Scientist: The target is an HNH endonuclease family protein from Corynebacterium.

Target sequence: MRVVPERVTVLGYDRARFGGWARVGACTAREAVLAEWFGDGAPAPECGGRGVIADPYTGDDLGPEGADVDHVYPLAAAWDFGAHAWDARRRREFANDVALNLVPVASAVNREKSDLTPAEWLPAPRGLRCGYSVRYLRVAVEWELPVSVADWEAMAEACGVRTRSG

Starting minibinder sequence: MKTFKEKAIELLERVIEELKEEGIDSEELIEIAKDIKEFYEKNEPTDDQYEYHYMILLQDPDVSEIIKELILQ

The predicted pose of the binder on its target:
Amino acid sequence: MRVVPERVTVLGYDRARFGGWARVGACTAREAVLAEWFGDGAPAPECGGRGVIADPYTGDDLGPEGADVDHVYPLAAAWDFGAHAWDARRRREFANDVALNLVPVASAVNREKSDLTPAEWLPAPRGLRCGYSVRYLRVAVEWELPVSVADWEAMAEACGVRTRSG
Amino acid sequence: MKTFKEKAIELLERVIEELKEEGIDSEELIEIAKDIKEFYEKNEPTDDQYEYHYMILLQDPDVSEIIKELILQ
């Protein structure tokens, strides 16, 4: 995983360049994520889920009707860090990465996070920050996307890592 | 029988020794591994912290190979 000095805006970003929700078996990627988090892991025939989970960004109760499905590594950030050079198929696969990049969260916190990266935004509860950082890094590694120096440092702090050189 | 934390500390000790034996410009990696080991000795790491440290260490292919050999039974 590469660390780069900073995020540089690349012109031409449009969410549509990452496509819409793809099919995952009988469900969309969005429905599959909801079924995984809210269900027993059987998205078909009832794509989606029921019940209540702890919101991974807030720790508050979250139901499936109130959930957005967030890209942990944001699409706009991925575009700026290298996805602008990917073909459309790879961008669509990134946007539909049910295993790593997609989580259900409350609509309000999703809007607050927007396309911000870890140096700019982390979950407000300090106890959730390291888990978020691990997931962000897993996405970066899987998709060969870099993180900025500031993001790297923020994620290290979120996990409580101390370095002698720091 | 060793705890998971004790096994993690021993893994880090072996990684440090292997990096020193290779004689490569590994000083930064050795310092990072020592800092992680000290953190484990003084604290009770969460599962997320263990995973974070594992991901950091796997960035180096020599460290990755050492860890792979050590975790195989």

Colleague: All structures and binding outcomes here come from computed models of the interface, not from measurements.

Scientist: The first variant is E31→F + D35→A. Both original residues, on the binder's second helix, lie against the target's R164. What happens?

Colleague: Predicted affinity is about the same, so the starting design remains the reference. F31 touches target T163 and R164, A35 touches R162, and the binder's E28 forms a salt bridge with R164. That neighboring acid may compensate for the two removed.

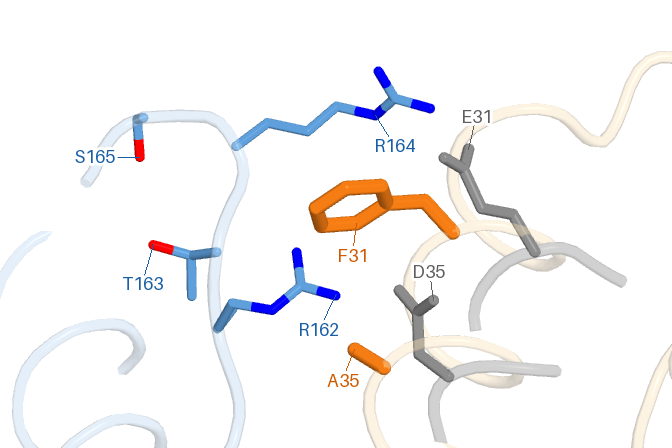
E31→F + D35→A beside target R162, T163 and R164, with old side chains gray, new ones orange and target residues blue. Only one of the repeated predictions is pictured each time, with dashes for its possible hydrogen bonds; some don't hold up in repeat predictions, and the text doesn't count them.

Scientist: What about F39→S + D48→V? F39 grazes the target's G160, while D48, on the third helix, sits against C130 and G131 and hydrogen-bonds to the G131 backbone.

Colleague: The modelled interface deteriorates sharply, with no reliable placement of the binder. Valine cannot make that side-chain hydrogen bond, and serine gives up a large nonpolar surface. Either loss could matter.

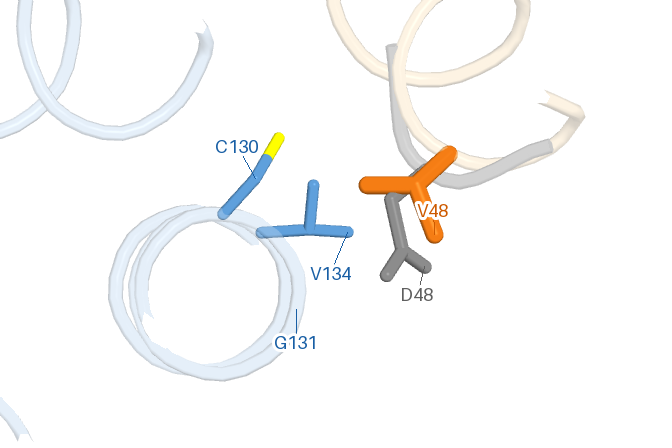
D48→V laid onto the reference pose, near target C130, G131 and V134.

Scientist: And Q49→K + Q59→K? These third-helix glutamines hydrogen-bond to the target backbone, at C159 and M1 respectively.

Colleague: This variant comes out far behind in the prediction, and its position on the target is uncertain. Lysine can donate hydrogen bonds but cannot accept them, and added positive charge may be unwelcome near the target's arginines.

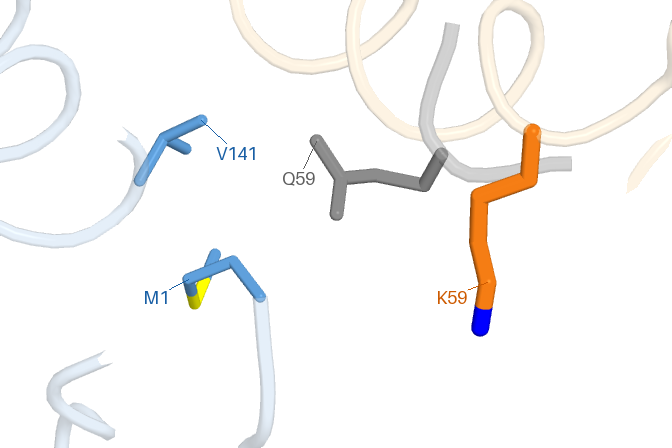
Q59→K superimposed on the reference pose, with target M1 and V141.

Scientist: Take D35→S + M55→L. D35 touches the target's R164, and M55, on the third helix, rests against L137, R138 and V141.

Colleague: That is expected to enhance affinity, and it becomes the reference. S35 has no consistent target contact, while L55 meets target V134 and R138. Leucine favors helices and is less flexible than methionine, which may suit this partly nonpolar patch, though the serine could also contribute.

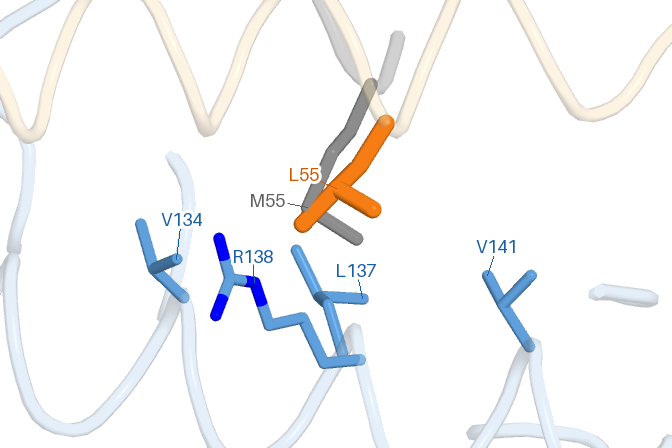
M55→L among target V134, L137, R138 and V141.

Scientist: How does D48→K + H53→Y fare? D48 has its hydrogen bond to the target's G131, and H53 leans on V161.

Colleague: It is predicted to bind much more weakly, and no dependable pose emerges. Reversing the charge at 48 may disturb the contact near G131, or tyrosine may be too large at 53.

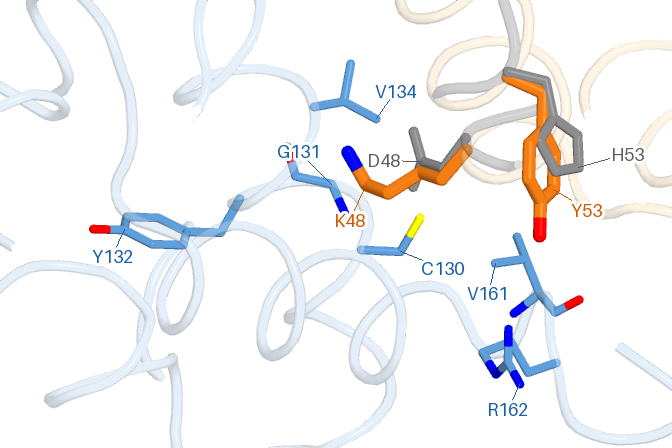
D48→K + H53→Y laid onto the reference pose, near target C130, G131, V134 and V161.

Scientist: Consider E51→V + I56→Y. E51 touches the target's V134 and forms a salt bridge with R138, and I56 contacts W152.

Colleague: The prediction puts it far behind, without a trustworthy binding arrangement. Valine removes the charge pair and is a poorer helix former, while tyrosine may crowd the space beside W152. Their effects can't be separated.

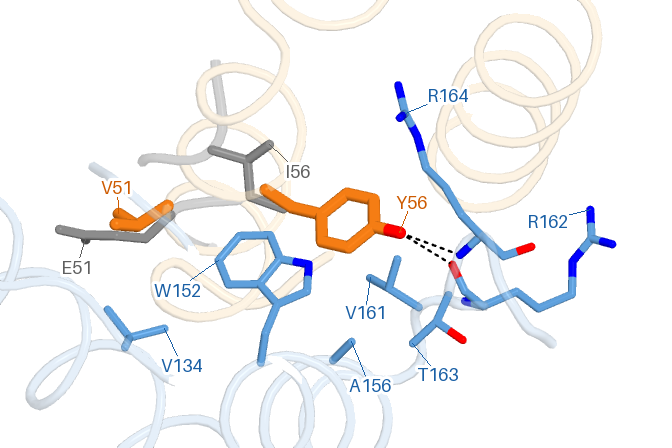
I56→Y + E51→V with target V134, W152, A156 and V161.

Scientist: What about E51→S + L55→V? Both original residues contact the target's V134 and R138, E51 through its salt bridge to the latter.

Colleague: The modelled interface holds roughly level, and the reference stays. S51 still touches V134 but loses the salt bridge, and V55 meets L137 and R138. The bridge therefore seems dispensable here, and a smaller branched side chain appears adequate at 55.

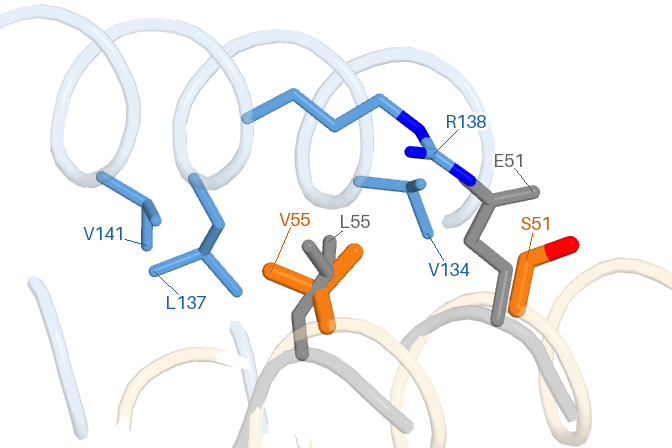
L55→V + E51→S facing target V134, L137, R138 and V141.

Scientist: Now E51→D + Y52→N. E51 pairs with the target's R138, and Y52 nestles among L137, M155, A156, C159 and V161.

Colleague: This is expected to reduce affinity greatly, and the binder finds no convincing pose. Since position 51 tolerated serine, I suspect the asparagine more. It is small and polar, a poor replacement for a ring in a hydrophobic pocket.

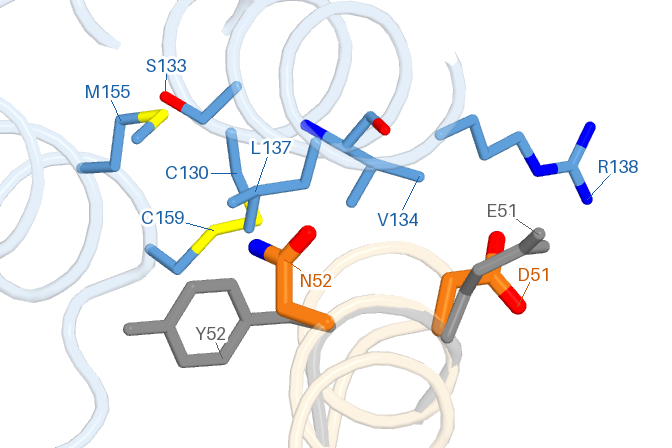
Y52→N + E51→D placed on the reference pose, near target V134, L137, R138, M155 and C159.

Scientist: And F39→W + Y52→E? In this reference F39 touches the target's V161, and Y52 occupies that pocket.

Colleague: The modelled interface deteriorates severely, leaving the binder's placement unresolved. Burying a carboxylate among nonpolar side chains is costly, which is a plausible cause, although the larger ring at 39 may add to it.

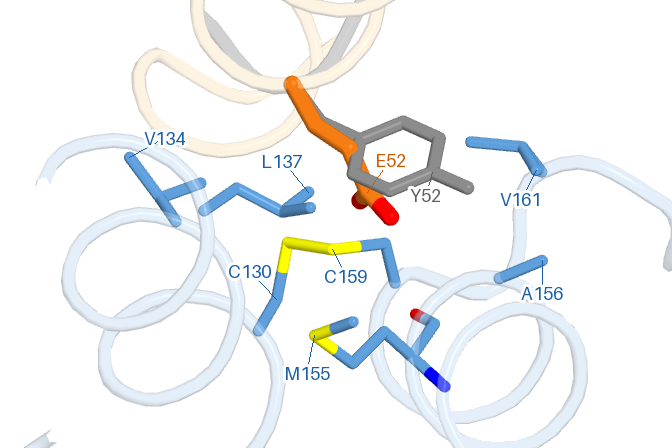
Y52→E overlaid on the reference pose, amid target L137, M155, A156, C159 and V161.

Scientist: What does Q49→E + Y52→F do? Q49 touches the target's C159 and hydrogen-bonds to its backbone, beside the pocket holding Y52.

Colleague: It is predicted to bind far more tightly and becomes the new reference. F52 keeps the tyrosine's neighbors and also reaches target S133, V134 and W152, while E49 lies against C130 and C159. The binder's S35 and E38 gain a backbone hydrogen bond and a salt bridge, respectively, with target R162, though D48 loses its hydrogen bond. Without a hydroxyl to accommodate, the ring may settle more snugly, but the two changes share the credit.

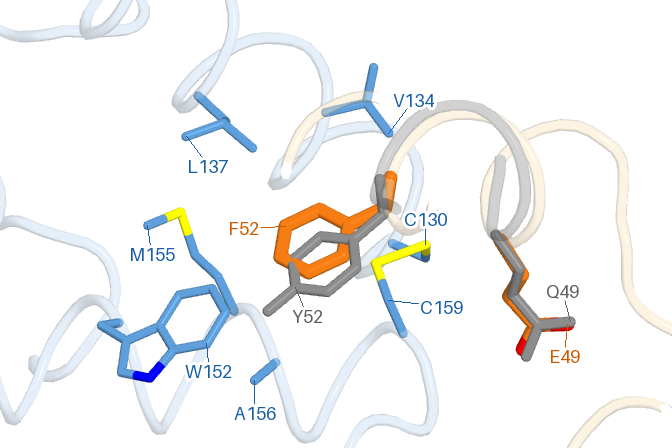
Y52→F + Q49→E with target C130, V134, L137, W152, M155 and C159.

Scientist: Try D48→R + F52→W. D48 still touches the target's C130 and G131, and F52 fills the pocket between its helices.

Colleague: That comes out a long way behind in the prediction. R48 extends to target V134, while W52 keeps most of the pocket contacts but loses W152. The bigger ring may fit less well, and removing the acid at 48 may also be costly.

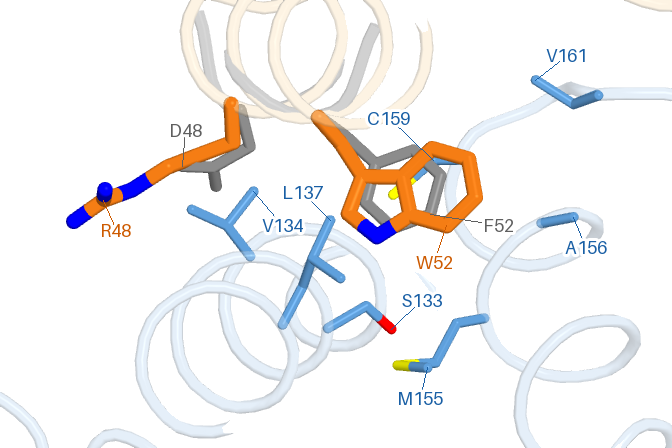
F52→W + D48→R, with target S133, V134, L137, M155 and C159.

Scientist: What about E49→D + L55→A? E49 rests on the target's C130 and C159, and L55 now lies against L137 and R138.

Colleague: The pair is expected to reduce affinity. D49 only brushes the cysteines, A55 hardly reaches L137, and the binder's F52 loses contact with V161. Both side chains are probably too short, even though aspartate preserves the charge.

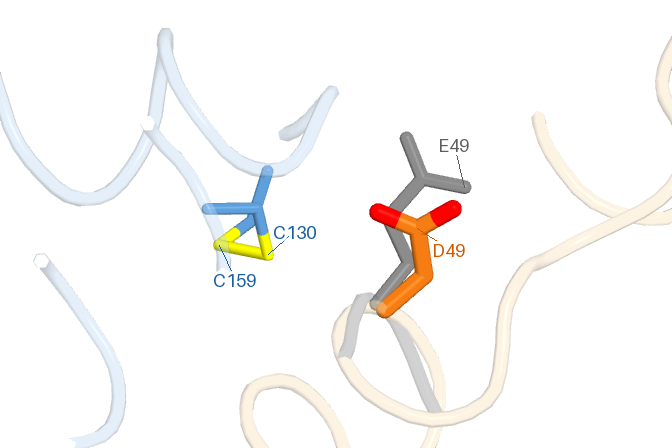
E49→D beside target C130 and C159.

Scientist: How about F4→R + E22→R? Both are on the binder's first helix, and neither makes lasting contact with the target.

Colleague: This variant comes out ahead in the prediction and takes over as the reference. Neither arginine touches the target consistently, so the contacts don't explain the gain. An effect on the binder's own fold or overall charge is conceivable.

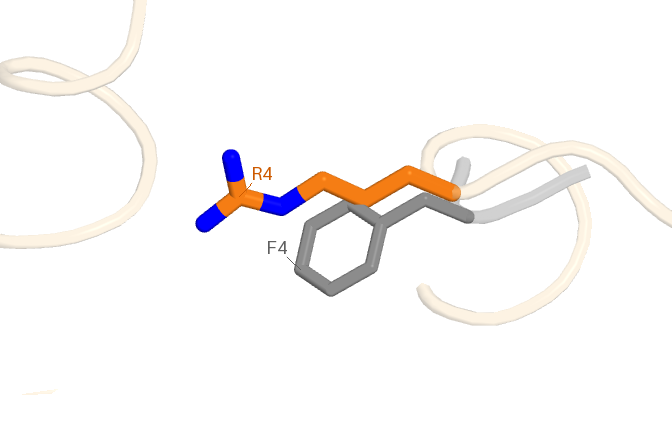
F4→R on the binder, with no target residue close enough to be drawn.

Scientist: Then D48→H + L55→A? D48 borders the target's C130 and G131, and L55 covers L137 and R138.

Colleague: Predicted binding is much weaker. H48 adds a contact with target V134, but A55 again scarcely touches L137, and F52 again loses V161. Alanine probably leaves a gap. Aspartate may also matter for its charge, since G131 lies near the start of a target helix, where acids are often favorable.

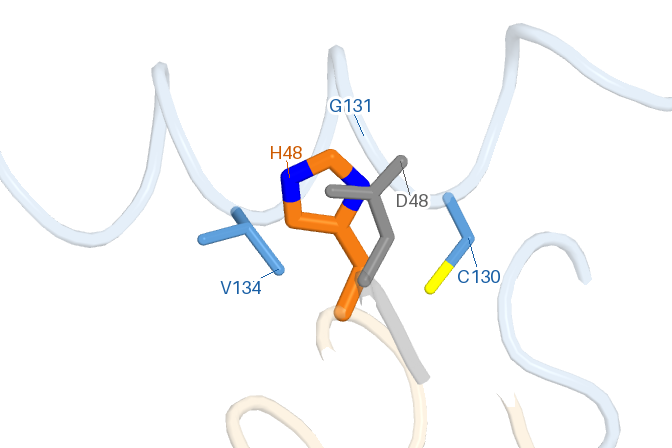
D48→H next to target C130, G131 and V134.

Scientist: What happens with S35→V + F39→Q? S35 hydrogen-bonds to the backbone of the target's R162, and F39 sits against G160.

Colleague: The modelled interface deteriorates markedly. V35 cannot make the hydrogen bond and only skims V161 and R162. Q39 still touches G160, but the binder's I56 loses V161. A small hydroxyl group and an aromatic ring may suit this loop better, though alanine at 35 was tolerated in the starting design.

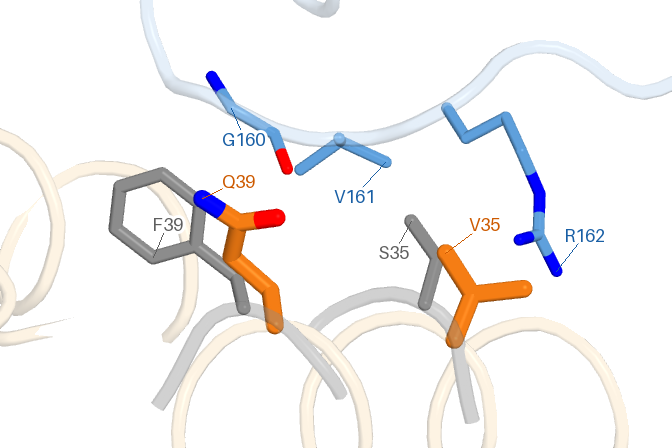
S35→V + F39→Q along target G160, V161 and R162.

Scientist: And E27→Y + F52→W? E27, on the second helix, has only a glancing contact with the target's R164, while F52 sits in the pocket.

Colleague: It is predicted to bind more weakly. Y27 makes no stable target contact. W52 reaches W152 this time but loses V161, as does the binder's I56. Both tryptophan variants fall behind, suggesting the ring is oversized, although neither tests it alone.

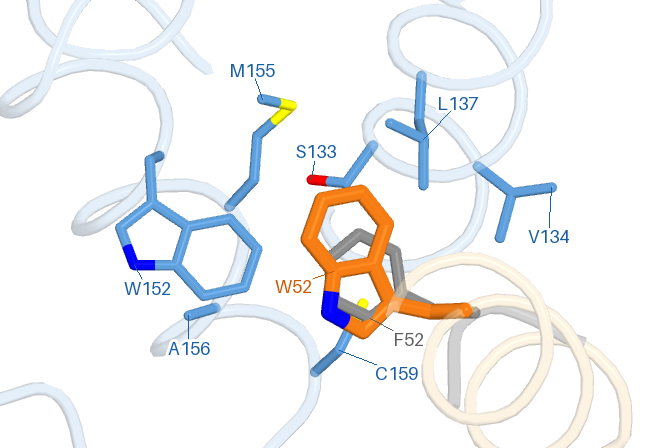
F52→W surrounded by target V134, L137, W152, M155 and C159.

Scientist: Consider K7→Q + E49→Q. K7, on the first helix, has no regular target contact, and E49 touches the target's C130 and C159.

Colleague: This one comes out behind in the prediction. Q7 stays clear of the target and Q49 touches the same cysteines, so the contacts offer no explanation. The negative charge at 49 may help, but distant changes have mattered before, so K7→Q could be responsible.

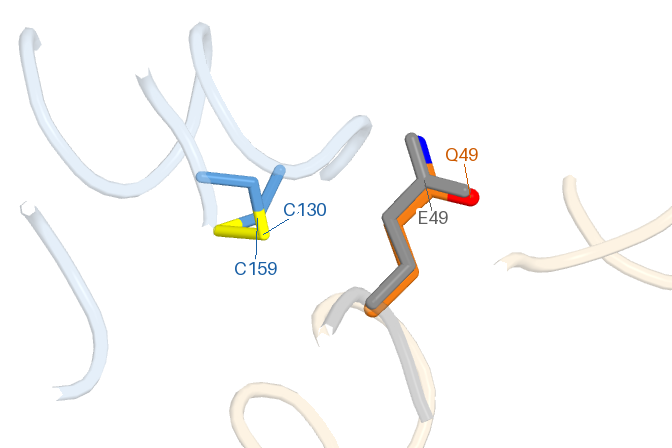
E49→Q near target C130 and C159.

Scientist: What about E49→F + L55→W? E49 lies on those same cysteines, and L55 on the target's L137 and R138.

Colleague: Together they are expected to reduce affinity substantially. F49 keeps the cysteine contacts, and W55 trades R138 for V141. The binder's F52 loses target S133 and M155, and I56 loses V161, so the added bulk may be levering the helix out of its seat.

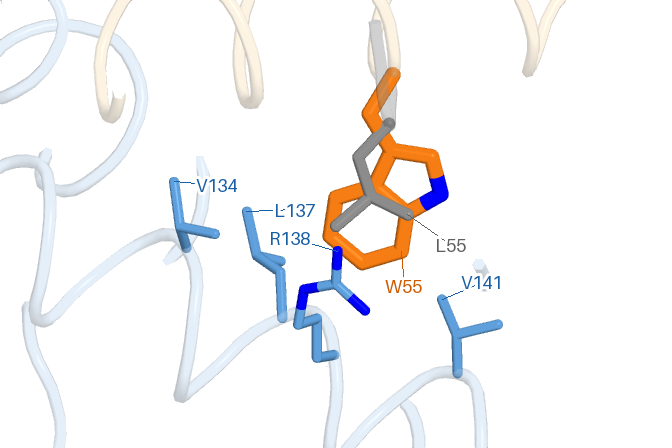
L55→W against target V134, L137, R138 and V141.

Scientist: Which design is the best overall?

Colleague: The current reference, which carries F4→R + E22→R + D35→S + Q49→E + Y52→F + M55→L. It is predicted to bind far more tightly than the starting design, and its interface is modelled with confidence.

Final sequence: MKTRKEKAIELLERVIEELKERGIDSEELIEIAKSIKEFYEKNEPTDDEYEFHYLILLQDPDVSEIIKELILQ

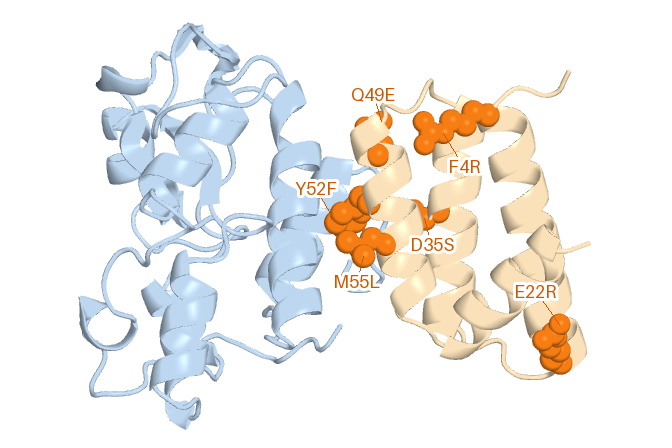
The whole final complex, with the target pale blue, the binder pale orange and side chains that differ from the start as orange spheres.

Scientist: So what does this target want from a binder?

Colleague: The predictions favor an interface centered on the third helix, with phenylalanine at 52 in the pocket lined by target V134, L137, W152, M155 and C159. Around it they favor medium-sized nonpolar residues: leucine or possibly valine at 55, and isoleucine at 56. At the rim they favor aspartate at 48 and glutamate at 49, near the target's C130, and glutamine at 59 to hydrogen-bond to its M1 backbone. Position 51 appears able to do without its salt bridge. On the second helix, S35 and the acids E31 and E38 engage target R162, while F39 rests on G160.

The predictions argue against asparagine, glutamate or tryptophan at 52, alanine or tryptophan at 55, and positive charge at 48, 49 or 59. Every variant combined two changes, so these preferences for individual positions remain inferences.